The target was a STAS/SEC14 domain-containing protein from Eubacteriales.

Target sequence: MKRIKDKFESEYDDIQLAINKKSFELNYNGGTIWCEHLDGMGINDQEVIAKFKGDLSKMMRPSVSSNVIINLDETKITESISNEIVEGLVGDNKRLRKVAFVGVDKKHYSLFKKIHNYSGAIVEFFDDYEKAKEWVL

Starting nanobody, numbered sequentially along the chain: QVQLAETGGGLVQPGGARTLSCAASESISSFNFMGWYRQAPGKPRELVAEITSGGATNYGDSLKGRFTISRDNAANTVNLQMNNLAPEDTALYYCNALRFGSDDEEEYWGQGTQVTVSS

Folding the sequences together gives this model.
């Protein structure tokens, strides 16, 4: 009983974490995109920040795409989250080309647009993740 | 409510140096961006330098290398080191702070400190 339960729960947890929190680079014939998945995380701002900071070293590798999507759909954006995203994207030497935000309310637009001033990246906002992917390419 | 106080202005000879300091009535870490702007007579206000709470910097065109912005958390000031000053740097220098709250952005300005580079 214990061995079967522990295996099943561990396997399920691993699968769910990989599906829900994995950020990765997509490769298309027309280019590449770093897809930062911070979506569907609800109101837990510490978890969002921890995930973003954990992904940041991968996102900022020179070999990884300069086109970035930050997906925040169904995630409450606190002042701490928005500040950490801005600091992470502007605090590195890597020059981003395009940054698309998904699921961000208009009240956060001015702050996220400051990324352009520091990095030169073109910043845009989308409701639809698939449209964001089309735009960054 | 937030007050920004600039110090360090004055008369300086060409090629000289000067450090401006901006003290804030709140912790400087509470602002997403703090910086310096300047305005010469008959010209629009322009960005000189800006710094984030995390230390990332942004400079006005062709000022990088001569001007350096920094934070001093212990003194609660944002400082602008200006080197190799020329008459075209003569201006009123303003401290600026931006905070993005949940409902609105808040922007604060100091009264300004004059820097005059003699010809």
């Amino acid at each position: 009983m214990k061995r079967i339960k522990d295996k099943f729960e561990s396997e399920y947890d691993d699968i769910q974490l990989a599906i829900n929190k994995k950020s990765f680079e997509l490769n298309y014939n027309g280019g590449t995109i770093w897809c930062e998945h911070l979506d569907g995380m609800g109101i837990n701002d510490q978890e969002v920040i921890a995930k973003f900071k954990g992904d940041l070293s991968k996102m900022m590798r020179p070999s990884v795409s300069s086109n970035v999507i930050i997906n925040l759909d169904e995630t409450k954006i606190t002042e701490s989250i928005s500040n950490e995203i801005v600091e992470g994207l502007v605090g590195d030497n890597k020059r981003l080309r395009k940054v698309a935000f998904v699921g961000v309310d208009k009240k956060h637009y001015s702050l996220f647009k400051k990324i352009h001033n520091y990095s030169g990246a073109i910043v845009e906002f989308f409701d639809d993740y698939e449209k964001a992917k089309e735009w960054v390419l | 409510q937030v007050q920004l106080a600039e110090t360090g202005g004055g008369l300086v000879q060409p090629g000289g140096a000067r450090t401006l300091s901006c003290a804030a009535s709140e912790s400087i870490s509470s602002f997403n961006f703090m910086g310096w702007y300047r305005q010469a007579p008959g010209k629009p206000r322009e960005l000189v330098a800006e710094i984030t709470s995390g230390g990332a910097t942004n400079y006005g065109d062709s000022l990088k290398g001569r001007f350096t912005i920094s934070r001093d958390n212990a003194a609660n000031t944002v400082n602008l080191q200006m080197n190799n000053l020329a008459p075209e740097d003569t201006a009123l220098y303003y401290c600026n702070a931006l905070r993005f709250g949940s409902d609105d952005e808040e922007e604060y300005w100091g009264q300004g400190t004059q820097v005059t580079v003699s010809s």

All structures and effects on binding were inferred from computer predictions, and none was measured.

## Round 1: L98K and S102H

What the nanobody edits L98K and S102H did, basically, was reduce predicted binding. In CDR3, S102 had made backbone hydrogen bonds with target E79 and K107, whereas histidine only brushed that area. L98 had grazed target K114, but lysine found no lasting partner, perhaps because like charges repel. The binder's F100 also lost its packing against target S110. The starting sequence remained the working design.

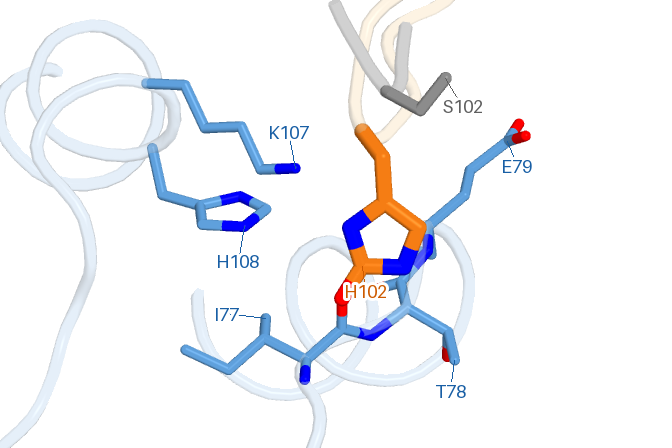
S102H near target T78, E79 and K107, with the old side chain in gray, the new one in orange and target residues in blue. The close-ups each come from a single predicted structure, whose polar contacts are dashed; the text goes by what most predictions agree on, which may be fewer bonds.

## Round 2: G101L and S102R

Upon the CDR3 edits G101L and S102R, the complex was predicted to form far less readily. G101 had lightly touched target E79, next to the backbone hydrogen bonds of S102. The variant could not be placed reliably on the target, so its new contacts were unknown. Two bulky side chains may have changed the shape of a loop built from small, flexible residues.

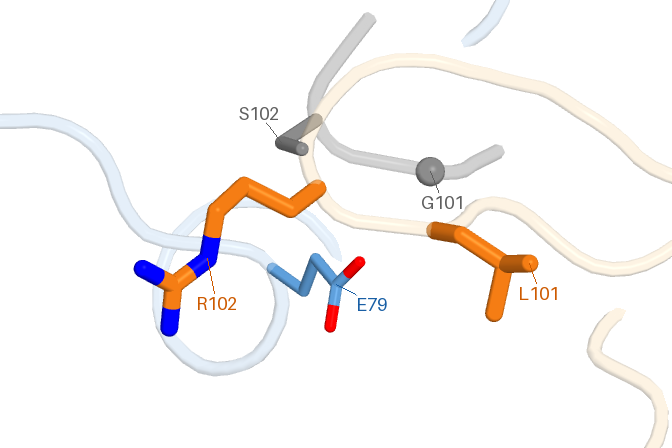
G101L and S102R beside target E79.

## Round 3: N58V and L98F

If N58V in CDR2 and L98F in CDR3 were made, binding would be expected to suffer badly. N58 had rested against target Y118, and L98 had just reached target K114. Both replacements were hydrophobic, but no dependable arrangement of the complex emerged to show how they fitted. The pair was dropped without either edit being singled out.

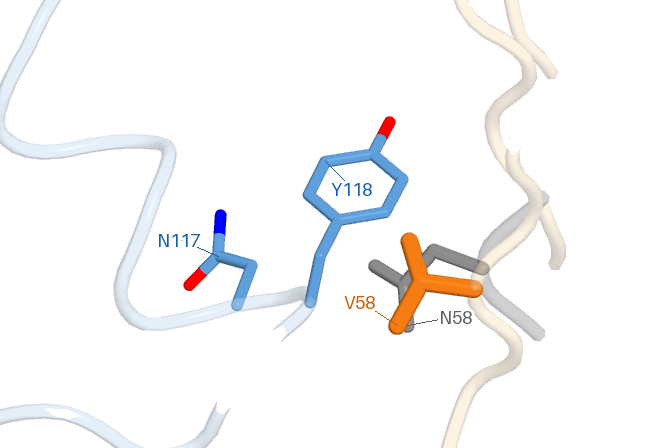
N58V with target N117 and Y118.

## Round 4: G55K and L98D

G55K in CDR2 and L98D in CDR3 sharply reduced predicted binding. G55 had skimmed target E87 and L98 had skimmed target K114, so each edit offered an opposite charge to a neighbor. Yet the binding geometry became uncertain. Charged groups must shed water to enter an interface, and a nearby opposite charge does not always repay that cost.

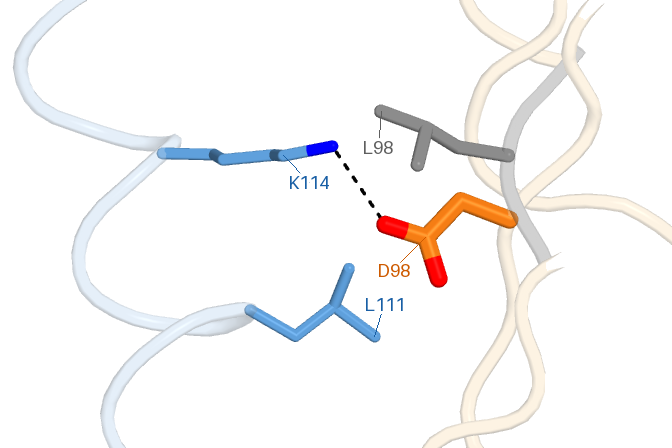
L98D with target L111 and K114.

## Round 5: G54E and F100R

With G54E and F100R, the modelled complex formed much less readily. In CDR2, G54 had made a backbone hydrogen bond to target E87, while F100 in CDR3 had packed against target S110 and L111. No trustworthy new contacts were available, but both edits carried plausible costs: one put an acid beside an acid, and the other put a charge beside a leucine.

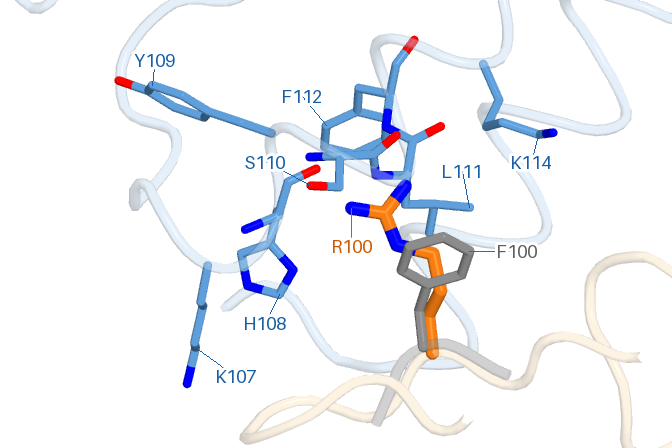
F100R laid onto the working design's pose, near target S110, L111 and K114.

## Round 6: F33M and G101A

Were F33M and G101A made, the prediction was that binding would be severely compromised. The ring of F33 in CDR1 had sat against target L111, K114 and Y118, while G101 had only a glancing contact with target E79. The variant had no well-defined position. Flexible methionine may have been a poor substitute for a flat ring, although alanine could also have restricted CDR3.

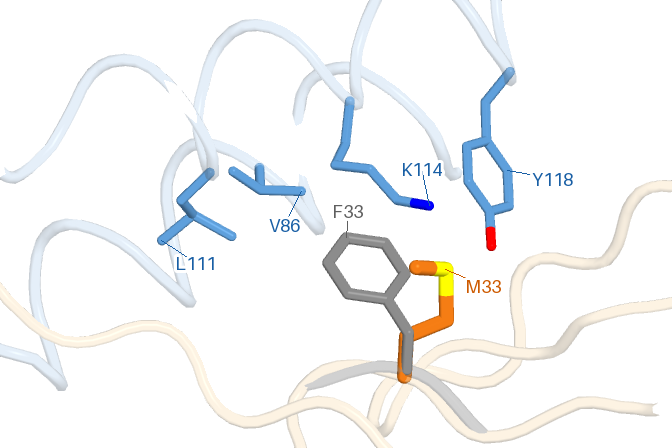
F33M overlaid on the working design's pose, among target V86, L111, K114 and Y118.

## Round 7: T52L and G101P

What T52L and G101P did was greatly weaken predicted binding. T52 in CDR2 had both hydrogen-bonded to target E87 and packed against target Y118. Leucine lacks the hydroxyl for such a bond, and proline sharply limits the backbone freedom that glycine allows. Either could have mattered, but the modelled complex was too uncertain to tell.

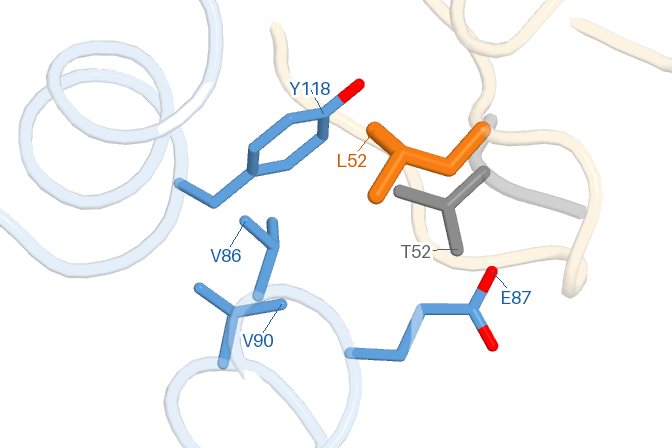
T52L among target V86, E87, V90 and Y118.

## Round 8: F33Y and N58R

Upon F33Y and N58R, the complex was computed to form far less readily. Both original residues had leaned on target Y118, and with both enlarged the nanobody found no convincing placement. Tyrosine adds just a hydroxyl, but in a snug site that group needs room and a partner. The long, charged arginine was another possible cause.

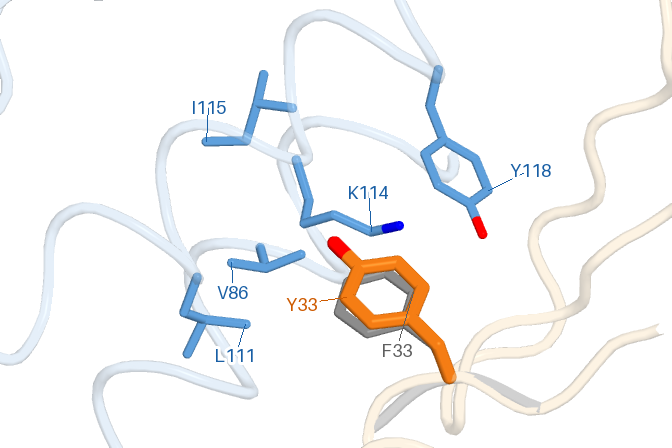
F33Y superimposed on the working design's pose, with target V86, L111, K114, I115 and Y118.

## Round 9: G54N and N58M

If the CDR2 edits G54N and N58M were made, predicted binding would fall steeply. G54 had bonded through its backbone to target E87, and N58 had lain against target Y118. What replaced those contacts could not be established. Both pairs that gave position 54 a side chain had fared badly, which suggested, without proving, that glycine suited this turn.

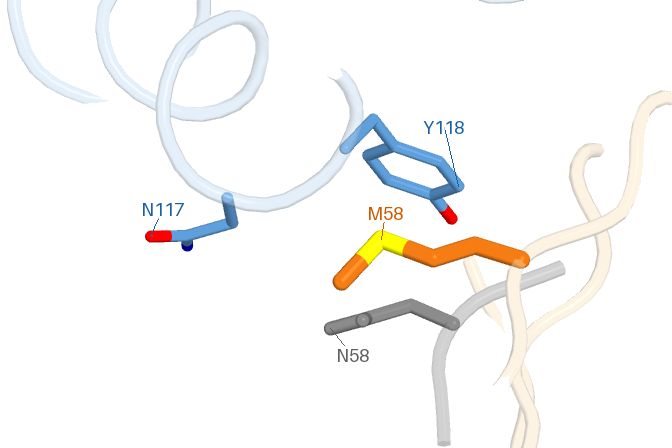
N58M beside target N117 and Y118.

## Round 10: A56S and F100Y

A56S and F100Y cut predicted binding heavily, although each added only a hydroxyl. A56 in CDR2 had nestled against target V90 and Y118, and F100 against target S110 and L111. These largely nonpolar contacts may have had little tolerance for polar groups, though there was no reliable structure to confirm it.

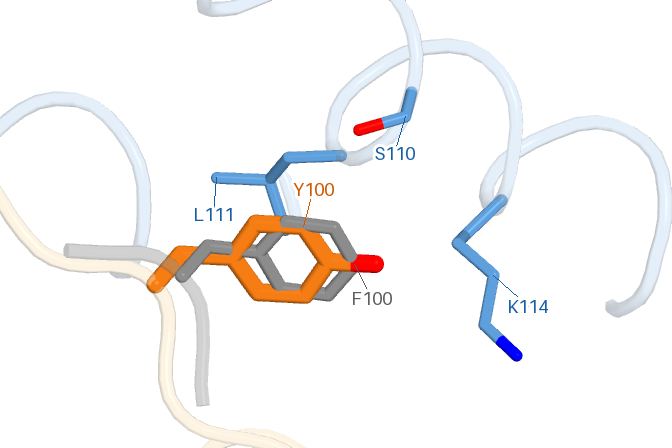
F100Y with target S110, L111 and K114.

## Round 11: L98W and F100Y

After L98W and F100Y in CDR3, the complex was expected to form much less readily. Tryptophan added considerable bulk where leucine had grazed target K114, and tyrosine again altered the ring lying on target L111. The new contacts were unresolved. F100Y had now appeared in two large losses, but never alone. The working design was still the starting sequence.

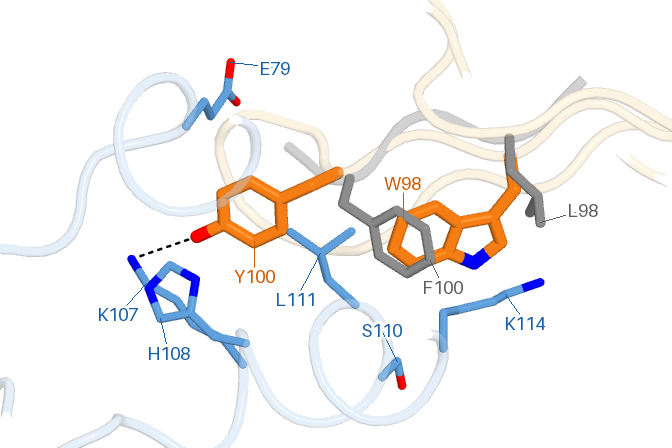
L98W and F100Y near target H108, S110, L111 and K114.

## Round 12: S30R and S53R

If S30R in CDR1 and S53R in CDR2 were made, binding would be expected to improve greatly. S53 had hydrogen-bonded to target E87, and R53 held the same residue through a backbone hydrogen bond while also packing against it. Position 30 had no stable contact before or after, and the binder's S102 lost its backbone bond to target E79.

These modest changes did not explain so large a gain. Added positive charge may have complemented the acidic target helix bearing E79 and E87. Both edits entered the working design.

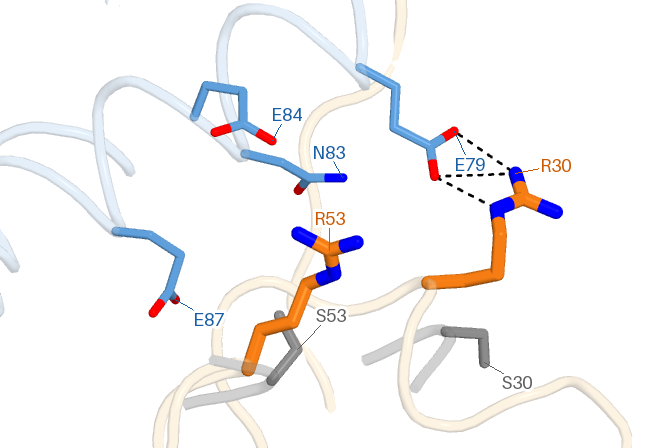
S30R and S53R with target E79, N83, E84 and E87.

## Round 13: N58V and E105V

What N58V and E105V did, basically, was boost predicted binding. V58 kept the packing against target Y118 and also reached target N117. In CDR3, E105 had hydrogen-bonded to target S110 and the backbone of L111, whereas valine packed against target H108 and L111. Elsewhere, the binder's N32 gained packing with target L111, and R53 with target N83.

Nonpolar contact may have suited the patch around target L111 better than a carboxylate did. Both edits joined the working design. N58V was evidently acceptable here, which cast suspicion on L98F in round 3, although the background had changed.

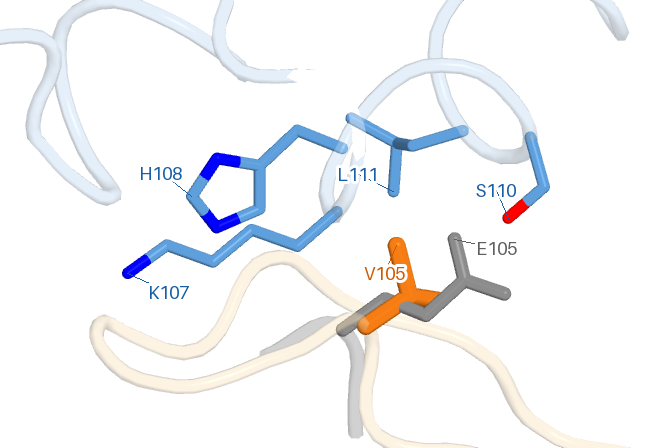
E105V with target K107, H108, S110 and L111.

## Round 14: D103Q and D104Y

Upon D103Q and D104Y in CDR3, the modelled complex formed far less readily. Old and new residues alike only skirted the target's K107 and H108 region. Their neighbors changed more: G101 lost a backbone hydrogen bond to target H108, and S102 lost one to target K107. A bond gained between the binder's N32 and target N83 did not compensate. The aspartates may have supported the loop's shape or attracted target K107 from a distance, and both were retained.

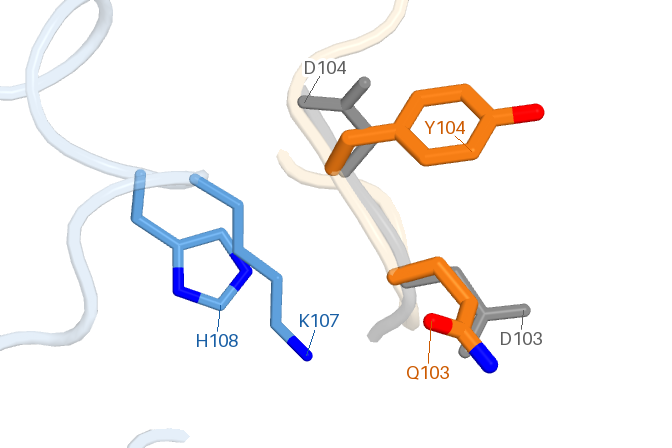
D103Q and D104Y beside target K107 and H108.

## Round 15: R30Q and F100K

Were R30Q and F100K made, predicted binding would be badly compromised. In the working design, R30 by now formed a salt bridge with target E79, and F100 lay among target I77, T78, E79, S82, H108 and L111. Glutamine removed the bridge's positive charge, while lysine replaced a well-surrounded ring with a charged chain. With no credible placement for the variant, either remained a plausible cause.

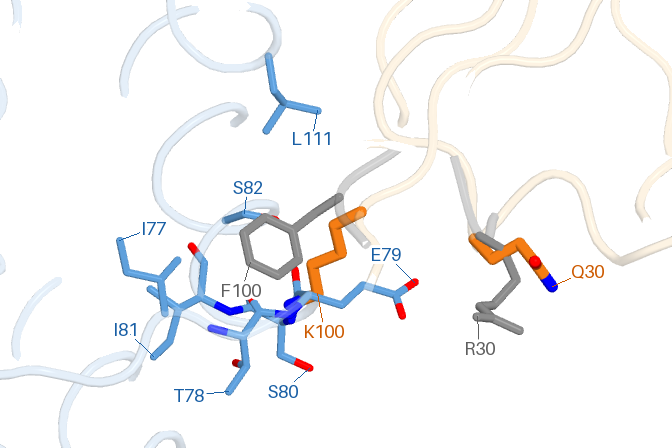
R30Q and F100K laid onto the working design's pose, near target I77, T78, E79, S82 and L111.

## Round 16: F33V and V58L

F33V and V58L lowered predicted binding by a wide margin. F33 had spanned target V86, L111, K114 and Y118, and V58 had touched target N117 and Y118. Both positions stayed hydrophobic, yet the nanobody's position became unclear. Size and shape probably mattered too: valine may have underfilled the ring's space, or leucine may have fitted poorly at 58.

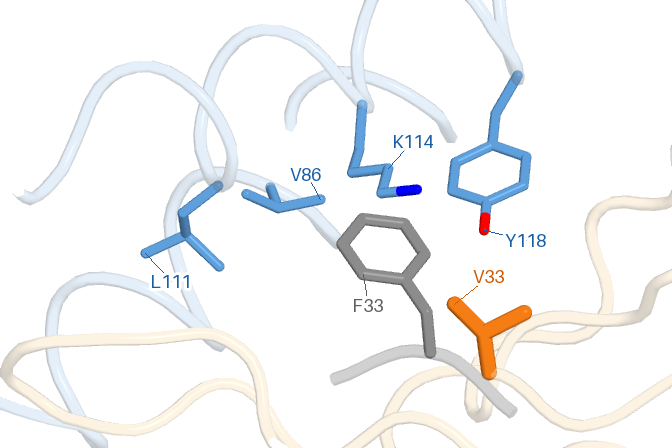
F33V among target V86, L111, K114 and Y118.

## Round 17: T52F and T57Y

With T52F and T57Y in CDR2, the complex was predicted to form much less readily. F52 packed against target V86, E87, V90 and Y118 but gave up threonine's hydrogen bond to E87. Position 57 remained at the fringe of target Y118.

The binder's N32 gained a hydrogen bond to target N83, and its Y37 and E50 gained contacts with target K114. However, R30 lost its salt bridge to target E79, and R53 lost its packing on target N83 and its backbone bond to E87. The added bulk may have shifted the nanobody along the acidic helix. Neither edit was kept.

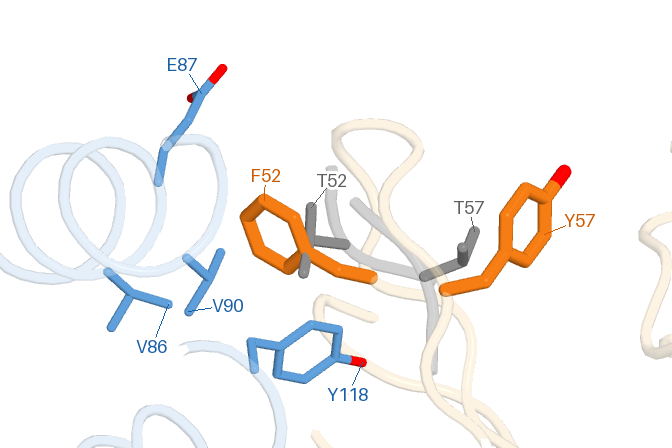
T52F and T57Y with target V86, E87, V90 and Y118.

## Round 18: R53G and V58N

If R53G and V58N were made, binding would be expected to stay about the same. G53 kept the backbone bond to target E87 but lost the packing on target N83, while N58 touched target N117 and Y118 as valine had. The binder's N32 gained a hydrogen bond to target N83, and E50 gained packing on target Y118.

Neither R53 nor V58 therefore seemed essential. This hinted that S30R and E105V had mattered more in their rounds, though neither was tested alone. The working design was left unchanged.

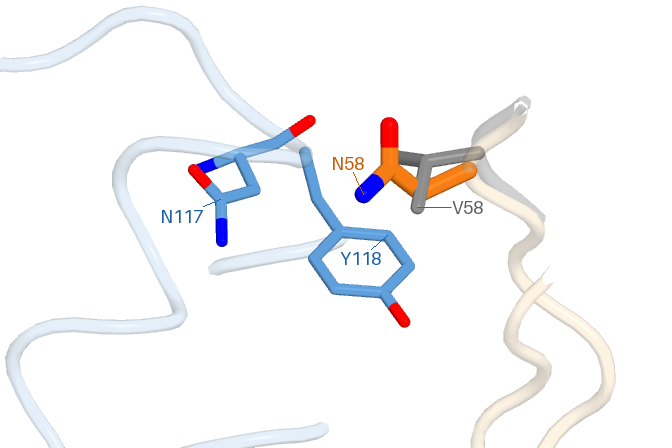
V58N beside target N117 and Y118.

## The resulting design

The best design came from round 13 and carried S30R, S53R, N58V and E105V. It was predicted to bind far better than the starting nanobody, with a confidently modelled interface.

Final sequence: QVQLAETGGGLVQPGGARTLSCAASESISRFNFMGWYRQAPGKPRELVAEITRGGATVYGDSLKGRFTISRDNAANTVNLQMNNLAPEDTALYYCNALRFGSDDVEEYWGQGTQVTVSS

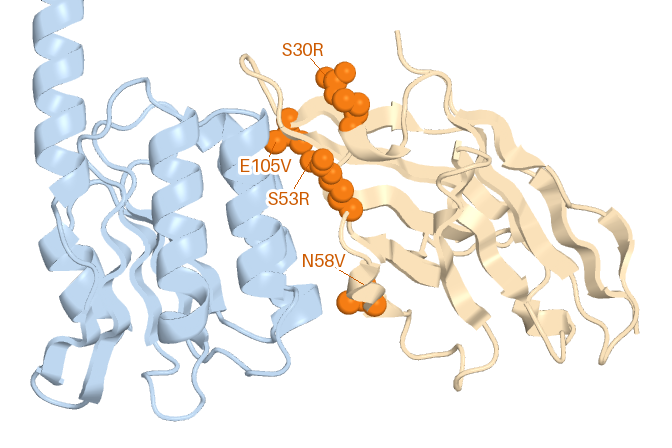
The whole final complex, with the target in pale blue, the binder in pale orange and the side chains that differ from the start as orange spheres.

## What this target wanted from a binder

The predictions favored phenylalanine at binder positions 33 and 100. F33 covered target V86, L111, K114 and Y118, while F100 sat between the target's I77 to S82 stretch and its H108 and L111. Smaller nonpolar binder residues extended this core, with L98 and V105 around target L111 and A56 against target V90 and Y118.

Around the core, the favored design matched charges, pairing R30 with target E79 and E50 with target K114. Its CDR2 held target E87 through a small hydroxyl-bearing residue, T52, and through backbone bonds from position 53 and G54. In CDR3, G101 and S102 made backbone bonds with target H108 and K107, possibly supported by the acidic D103 and D104. There was some latitude at 53 and 58, where glycine with asparagine did about as well as arginine with valine.

Because edits came in pairs, the cautions about single positions remain inferences. The predictions disfavored replacing either phenylalanine, even with tyrosine, putting charge or an aromatic ring at 98, enlarging 52, 54, 101 or 102, and removing the two CDR3 aspartates together. They also did not reward extra packing when it came with the loss of polar contacts to target E79 and E87.